The target was general odorant-binding protein 1 of the moth Heliothis virescens.

Target sequence: DVNVMKDVTLGFGQALDKCREESQLTEEKMEEFFHFWRDDFKFEHRELGCAIQCMSRHFNLLTDSSRMHHDNTEKFIQSFPNGEVLARQMVELIHSCEKQFDHEEDHCWRISHLADCFKSSCVQRGIAPSMELMMTEFIMEAEAR

The site was largely helical, with nonpolar target residues such as Phe34, Met135, Phe138, Ile139 and Met140 lying among polar ones, including Asp17, Glu31, His35 and Glu143. The starting design was a 79-residue minibinder.

Starting sequence: NLKYFLDKIKEKFLNPEKEFSEEDLKKEIKRLARALRKYIKANEDKLTEEDYKEIVKVLVKVFEKNQSTILKLPFFPNA

The predicted pose of the binder on its target:
Amino acid sequence: DVNVMKDVTLGFGQALDKCREESQLTEEKMEEFFHFWRDDFKFEHRELGCAIQCMSRHFNLLTDSSRMHHDNTEKFIQSFPNGEVLARQMVELIHSCEKQFDHEEDHCWRISHLADCFKSSCVQRGIAPSMELMMTEFIMEAEAR
Amino acid sequence: NLKYFLDKIKEKFLNPEKEFSEEDLKKEIKRLARALRKYIKANEDKLTEEDYKEIVKVLVKVFEKNQSTILKLPFFPNA
Repeated sequence: DVNVMKDVTLGFGQALDKCREESQLTEEKMEEFFHFWRDDFKFEHRELGCAIQCMSRHFNLLTDSSRMHHDNTEKFIQSFPNGEVLARQMVELIHSCEKQFDHEEDHCWRISHLADCFKSSCVQRGIAPSMELMMTEFIMEAEAR
Repeated sequence: NLKYFLDKIKEKFLNPEKEFSEEDLKKEIKRLARALRKYIKANEDKLTEEDYKEIVKVLVKVFEKNQSTILKLPFFPNA
């Protein structure tokens, strides 16, 4: 169900405005980041990884060693509608991807590589939202409630 | 009906008589979001899968034309 990942993406993205200053994101780089789910999206800027690190910390998704926290990440995903269905699978994919980049010492690049791997795994398993779905959600979320 | 609703969106955002200032465009995007949520809620039992596909097509075009402004709006004003 692509709606779980759509909701997780939008929810995680709530921290972006707080993290853009800390990670030194320019408007151009921030706009690129909203295209994360496009097939041709690439992490070409370290600042995007730094933003993901900051956002992950905002939601307590990191351990003291800046690795993905198993229980907290699972609980985060479970907090979204129907998230319990996919939470375990998503956390397992995150850990599988994280292990592939243990050698990367730069935490911003490491988490960006993790995110890219996770995206590809989600696409392969049919749980990634289409970019069209994300575009409509970005418009519909424009109104303050 | 849906066609009329979508045609008004297209006319306003895709073929505007005059380009919006950035501030006016932000206001109109917020109005669009509110109007769209109200329309979908009021018609959810009548809207078909094909209808939702048409809505998506129009919104993708609006997003692509106005991306830089849309992405500057706060997405999740705090609960």

All structures and binding outcomes described here came from computation rather than experiment. Substitutions were made in the binder, each time on the best design so far, termed the working design.

The first substitution, Arg34Lys in helix 2, replaced an arginine that formed a salt bridge with target Glu143. In silico, it left affinity essentially unaltered, and it was not kept. Lysine still lay against Glu143 without the salt bridge, suggesting that this ion pair contributed little.

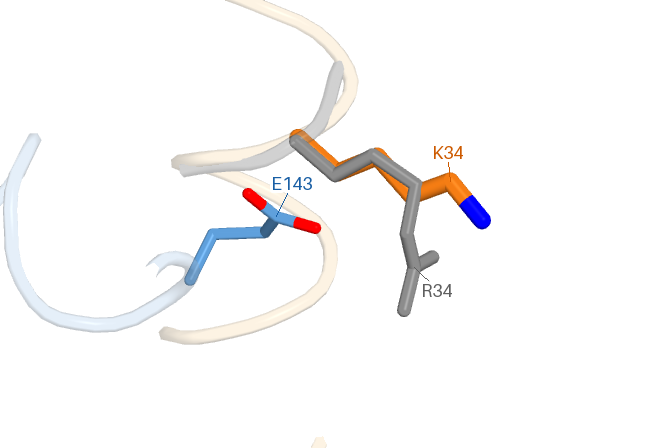
Arg34Lys beside target Glu143, with the old side chain in gray, the new one in orange and target residues in blue. Dashes in these pictures mark polar contacts in a single prediction; a bond that most other predictions lack is treated as absent in the text.

Glu64Trp changed a helix 3 residue that only grazed target Met135. Predicted affinity stood far below that of the working design, and Glu64 stayed. The binder could no longer be placed reliably; the bulky indole may have disturbed docking, but the contacts did not establish a cause.

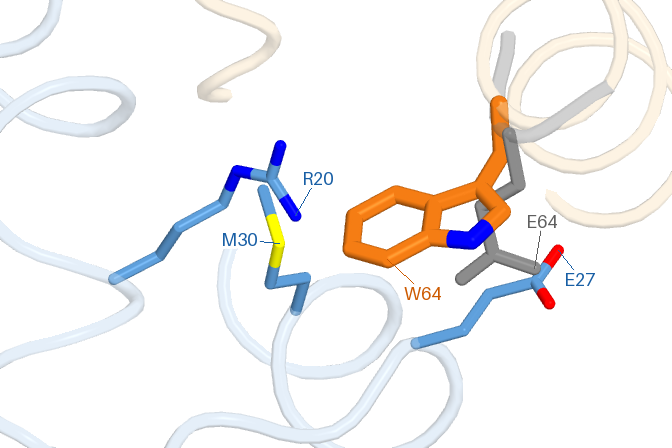
Glu64Trp with target Arg20, Glu27 and Met30, the old binder overlaid on the new pose.

Gln67Asn shortened a helix 3 side chain that was hydrogen-bonded to target His35. Relative to the working design, it sharply lowered computed affinity and was discarded. No dependable pose emerged, possibly because an amide shorter by one methylene could not reach the histidine.

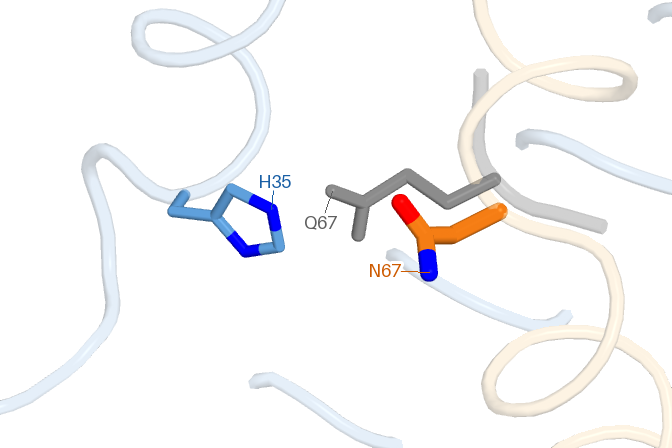
Gln67Asn near target His35.

Phe63Tyr added a hydroxyl to a helix 3 ring resting on target Met135, Phe138 and Ile139. The predicted outcome was a gain of affinity, and this became the working design. Tyrosine left Ile139, kept Met135 and Phe138, and took over the hydrogen bond to target His35 from binder Gln67. It probably suited this boundary by combining aromatic packing with a polar tip.

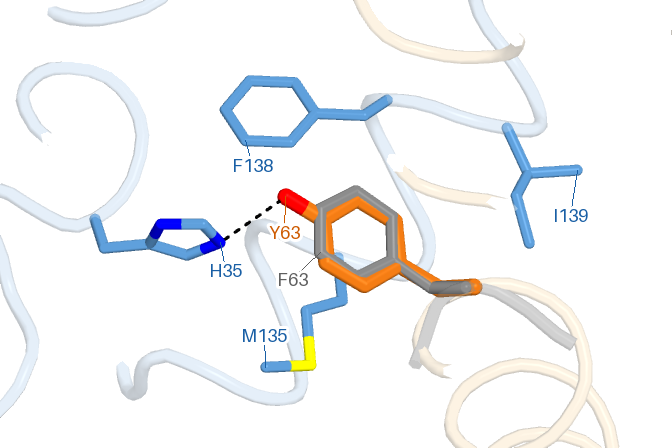
Phe63Tyr among target His35, Met135, Phe138 and Ile139.

Gln67Asn was then repeated, with the glutamine now only brushing target His35. The model suggested lower affinity than before, so Gln67 remained. Asparagine made no persistent target contact. The binder's Tyr63 bond to His35 may have softened the penalty, although the contacts did not explain the remaining loss.

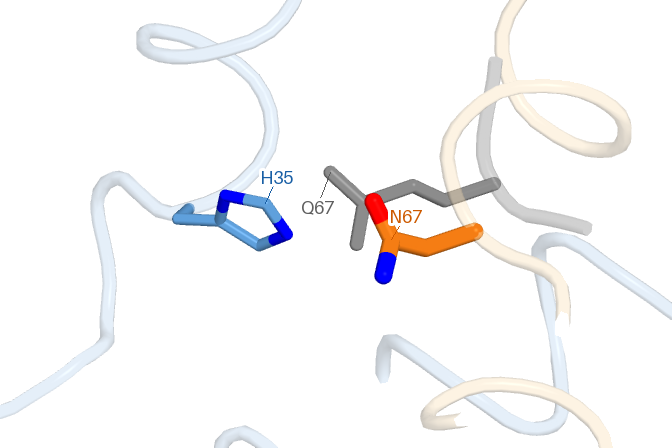
Gln67Asn in the Tyr63 binder, near target His35.

Leu71Asn replaced a helix 3 leucine packed against target Glu31, Phe34 and Phe138. The computed binding call was a large loss, and the design was dropped. Asparagine retained only Phe34, and the bond to target His35 passed from binder Tyr63 back to Gln67. A small polar amide probably covered the aromatic patch poorly.

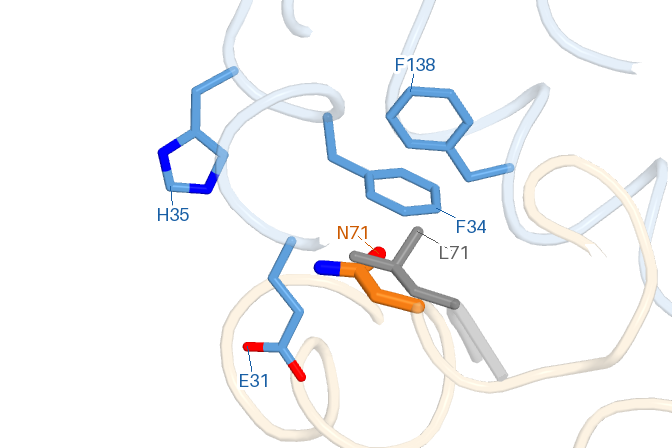
Leu71Asn with target Glu31, Phe34, His35 and Phe138.

Leu71His exchanged the same packed leucine for an imidazole. In silico, affinity was about the same, and Leu71 was retained. Histidine contacted target Phe34 and hydrogen-bonded to Glu31. Like asparagine, it gave up target Phe138 and the binder's Tyr63 bond, so its ring and new hydrogen bond plausibly compensated.

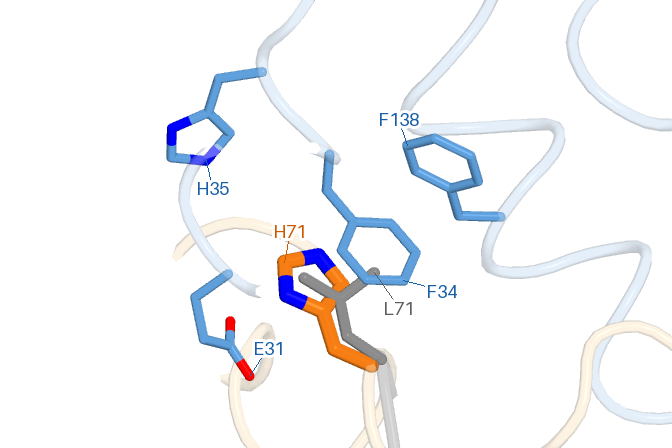
Leu71His with target Glu31, Phe34, His35 and Phe138.

Pro74Val altered a residue late in helix 3 that had marginal contact with target Asp17. Predicted affinity stood above that of the working design, and the substitution was carried forward. Valine packed against target Phe138, Glu141 and Ala142, while binder Phe75 gained target Gly13 and Gln14. Added packing likely helped, as perhaps did restoring the backbone NH that proline lacks.

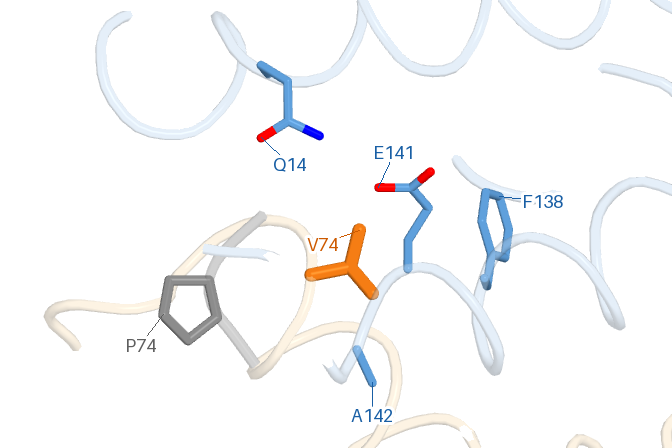
Pro74Val with target Gln14, Phe138, Glu141 and Ala142, the old binder overlaid on the new pose.

The next design combined Lys30Ile, Ala33Tyr, Leu71Trp and Leu73Ile. In helix 2, Lys30 had skimmed target Ala142 and Glu143, and Ala33 had touched target Met140 and Glu143; in helix 3, Leu71 had covered the aromatic patch and Leu73 had met target Ala142. Against the working design, the set greatly lowered modelled affinity and was rejected. The pose changed, with Tyr33 on target Met135, Thr136 and Ile139, and Trp71 hydrogen-bonded to target Glu31. The larger rings may have forced the shift, but no substitution was tested alone.

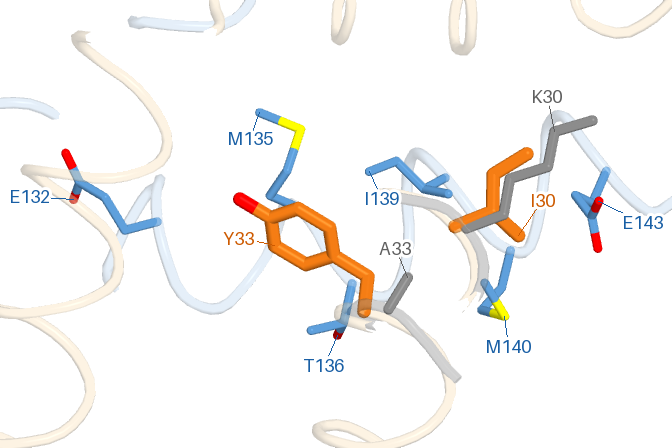
Ala33Tyr and Lys30Ile with target Met135, Thr136, Ile139, Met140 and Glu143, the old binder overlaid on the new pose.

Tyr63Phe removed the hydroxyl bonded to target His35. The predicted outcome was a slight loss of affinity, so Tyr63 stayed. Phenylalanine still contacted target Met135 and Phe138, and binder Gln67 resumed the His35 bond, which probably limited the cost.

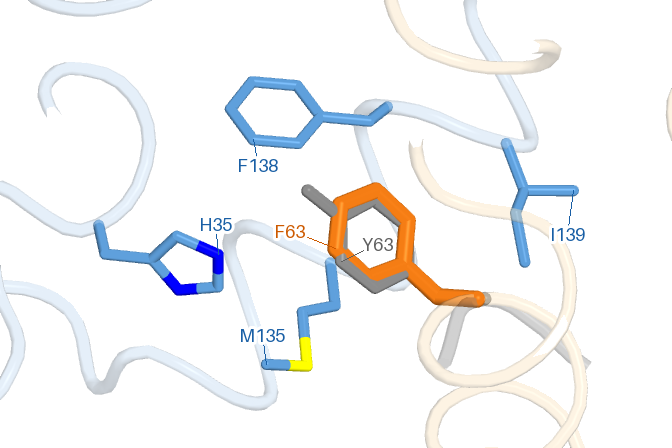
Tyr63Phe among target His35, Met135, Phe138 and Ile139.

Lys18Arg, Arg31Lys, Leu73Ile and Phe76Leu were made together. The first two positions, in a loop and helix 2, had no stable target contact; Leu73 touched target Ala142, and Phe76, in the terminal loop, touched target Asp17, Met30 and Phe34. The model suggested slightly higher affinity than before, and all four entered the working design. Ile73 added target Arg145, Leu76 lost target Phe34, and the backbone of binder Asn78 bonded to target Asp17. Arg18 and Lys31 remained off the interface, so the benefit may have arisen near the C terminus, though no single substitution could be credited.

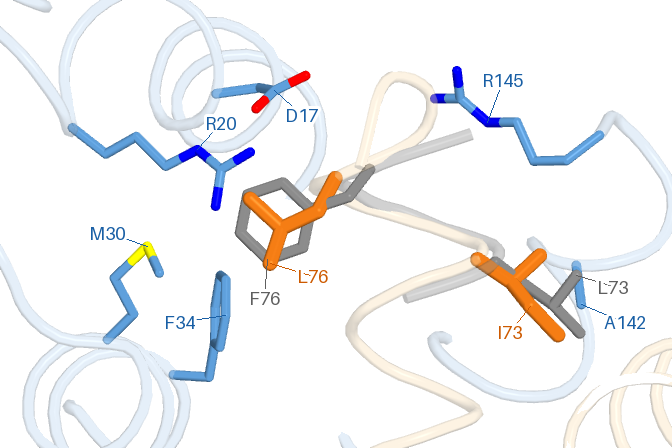
Phe76Leu and Leu73Ile with target Asp17, Arg20, Met30, Phe34, Ala142 and Arg145.

Ile40Val trimmed a helix 2 residue lying on target Met140. The computed binding call was no appreciable change, and Ile40 was kept. Valine lost the contact, which was presumably dispensable because binder Ala33 and Arg37 also covered that methionine.

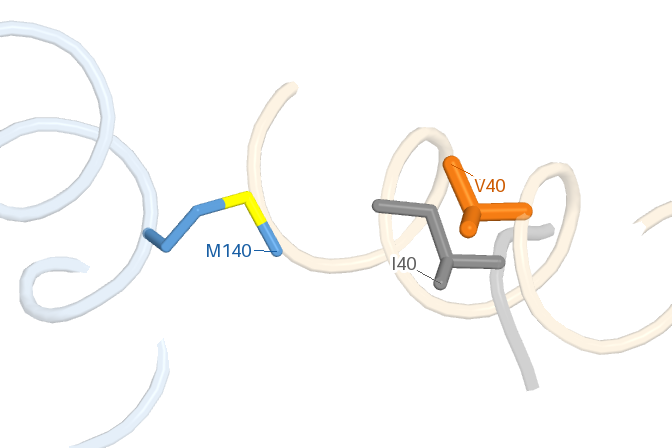
Ile40Val beside target Met140.

Another design carried Lys30Glu, Val74Leu, Phe75Lys and Leu76Asn. Lys30 had bonded to the backbone of target Arg145, and Val74 had touched target Glu141 and Ala142. Phe75 had spanned target Gly13, Gln14, Phe34 and Phe138, with Leu76 on target Asp17 and Met30. In silico, the combination lowered affinity, and it was set aside. Leu74 packed more widely and Lys75 formed salt bridges with target Glu27 and Glu31, but Glu30 and Asn76 scarcely reached the target. The new ion pairs apparently did not repay the interactions lost across these positions.

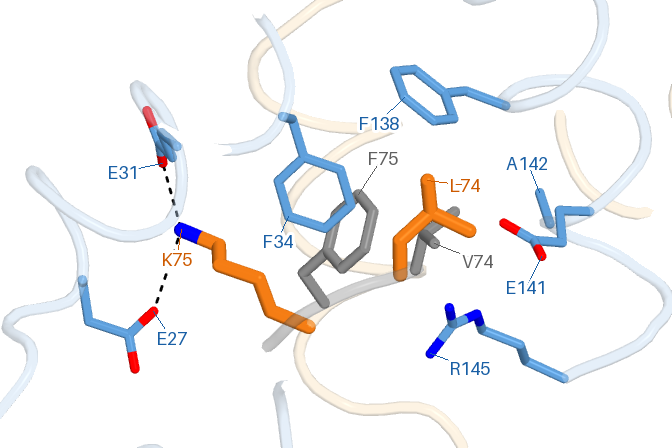
Phe75Lys and Val74Leu with target Glu27, Glu31, Phe34, Phe138 and Arg145, the old binder overlaid on the new pose.

Phe75Tyr modified the helix 3 ring lying against target Gly13, Gln14, Phe34 and Phe138. Predicted affinity stood slightly below that of the working design, which kept Phe75. Tyrosine preserved those contacts and added target Leu10, but binder Asn78 lost its backbone bond to target Asp17. The hydroxyl found no bonding partner on the target and may have been costly to desolvate.

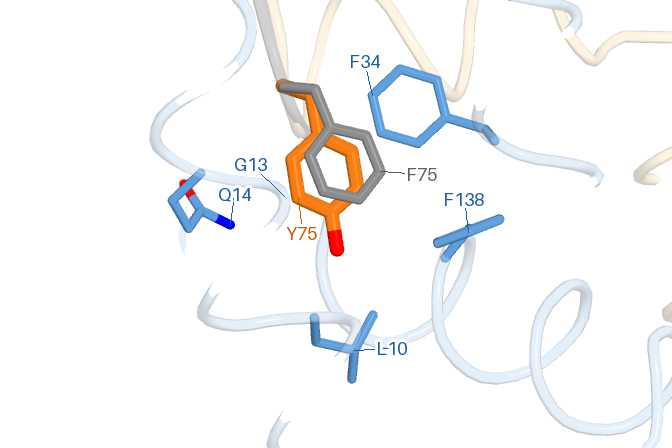
Phe75Tyr among target Leu10, Gly13, Gln14, Phe34 and Phe138.

Ile73Trp, Phe75Asp, Leu76Thr and Ala79Ile were introduced together. Ile73 had rested on target Ala142 and Arg145, Phe75 and Leu76 had packed as above, and the terminal Ala79 had grazed target Arg20. With the working design as the baseline, expected affinity fell steeply, and none was retained. Trp73 and Thr76 made backbone hydrogen bonds to target Arg145, and Ile79 had no lasting contact. Asp75 sat close to target Asp17; charge repulsion and loss of the ring were plausible causes, but could not be separated from the other changes.

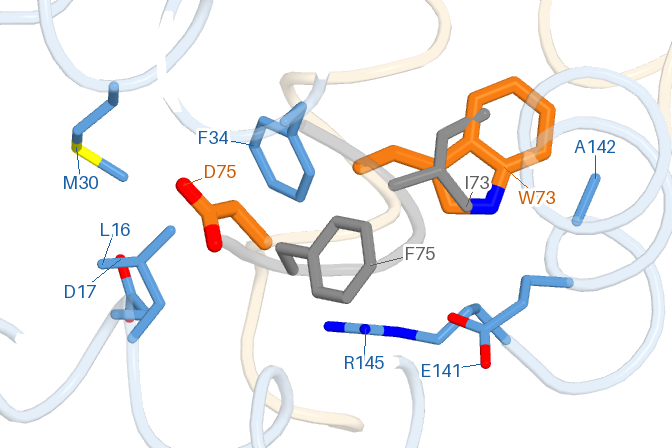
Phe75Asp and Ile73Trp with target Asp17, Met30, Phe34, Ala142 and Arg145.

The best design overall carried Lys18Arg, Arg31Lys, Phe63Tyr, Leu73Ile, Pro74Val and Phe76Leu. Its interface was modelled with confidence, and its predicted binding was far better than that of the starting design.

Final sequence: NLKYFLDKIKEKFLNPEREFSEEDLKKEIKKLARALRKYIKANEDKLTEEDYKEIVKVLVKVYEKNQSTILKIVFLPNA

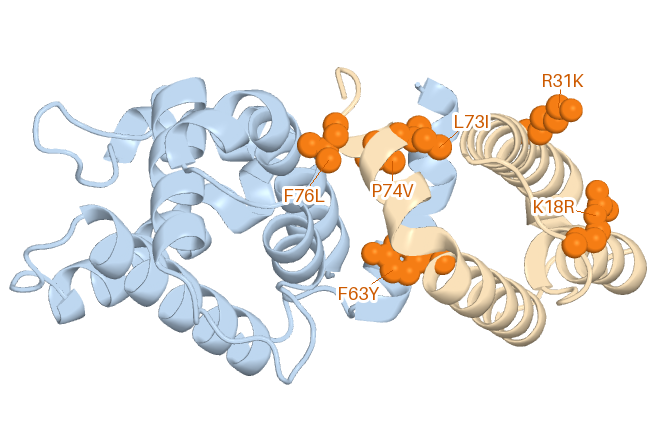
The final complex, with the target in pale blue, the binder in pale orange and side chains that differ from the start as orange spheres.

Taken together, the predictions favored a largely nonpolar binder face, with Leu32, Ala33, Val56, Leu59, Val60, Val62 and Ile70 covering the target helix from Glu132 to Glu143, and binder Arg37 and Asn78 adding polar contacts. They favored tyrosine at binder position 63 to reach target His35, leucine or histidine at 71 against target Glu31 and Phe34, valine over proline at 74, and, narrowly, phenylalanine over tyrosine at 75. Aliphatic residues at binder positions 73 and 76 were supported only as part of a group, while 34 and 40 tolerated conservative changes. The predictions argued against tryptophan at 64 and asparagine at 67 or 71 and, less certainly because the substitutions came in combination, against a charge at 75 or very bulky rings at 33 and 71.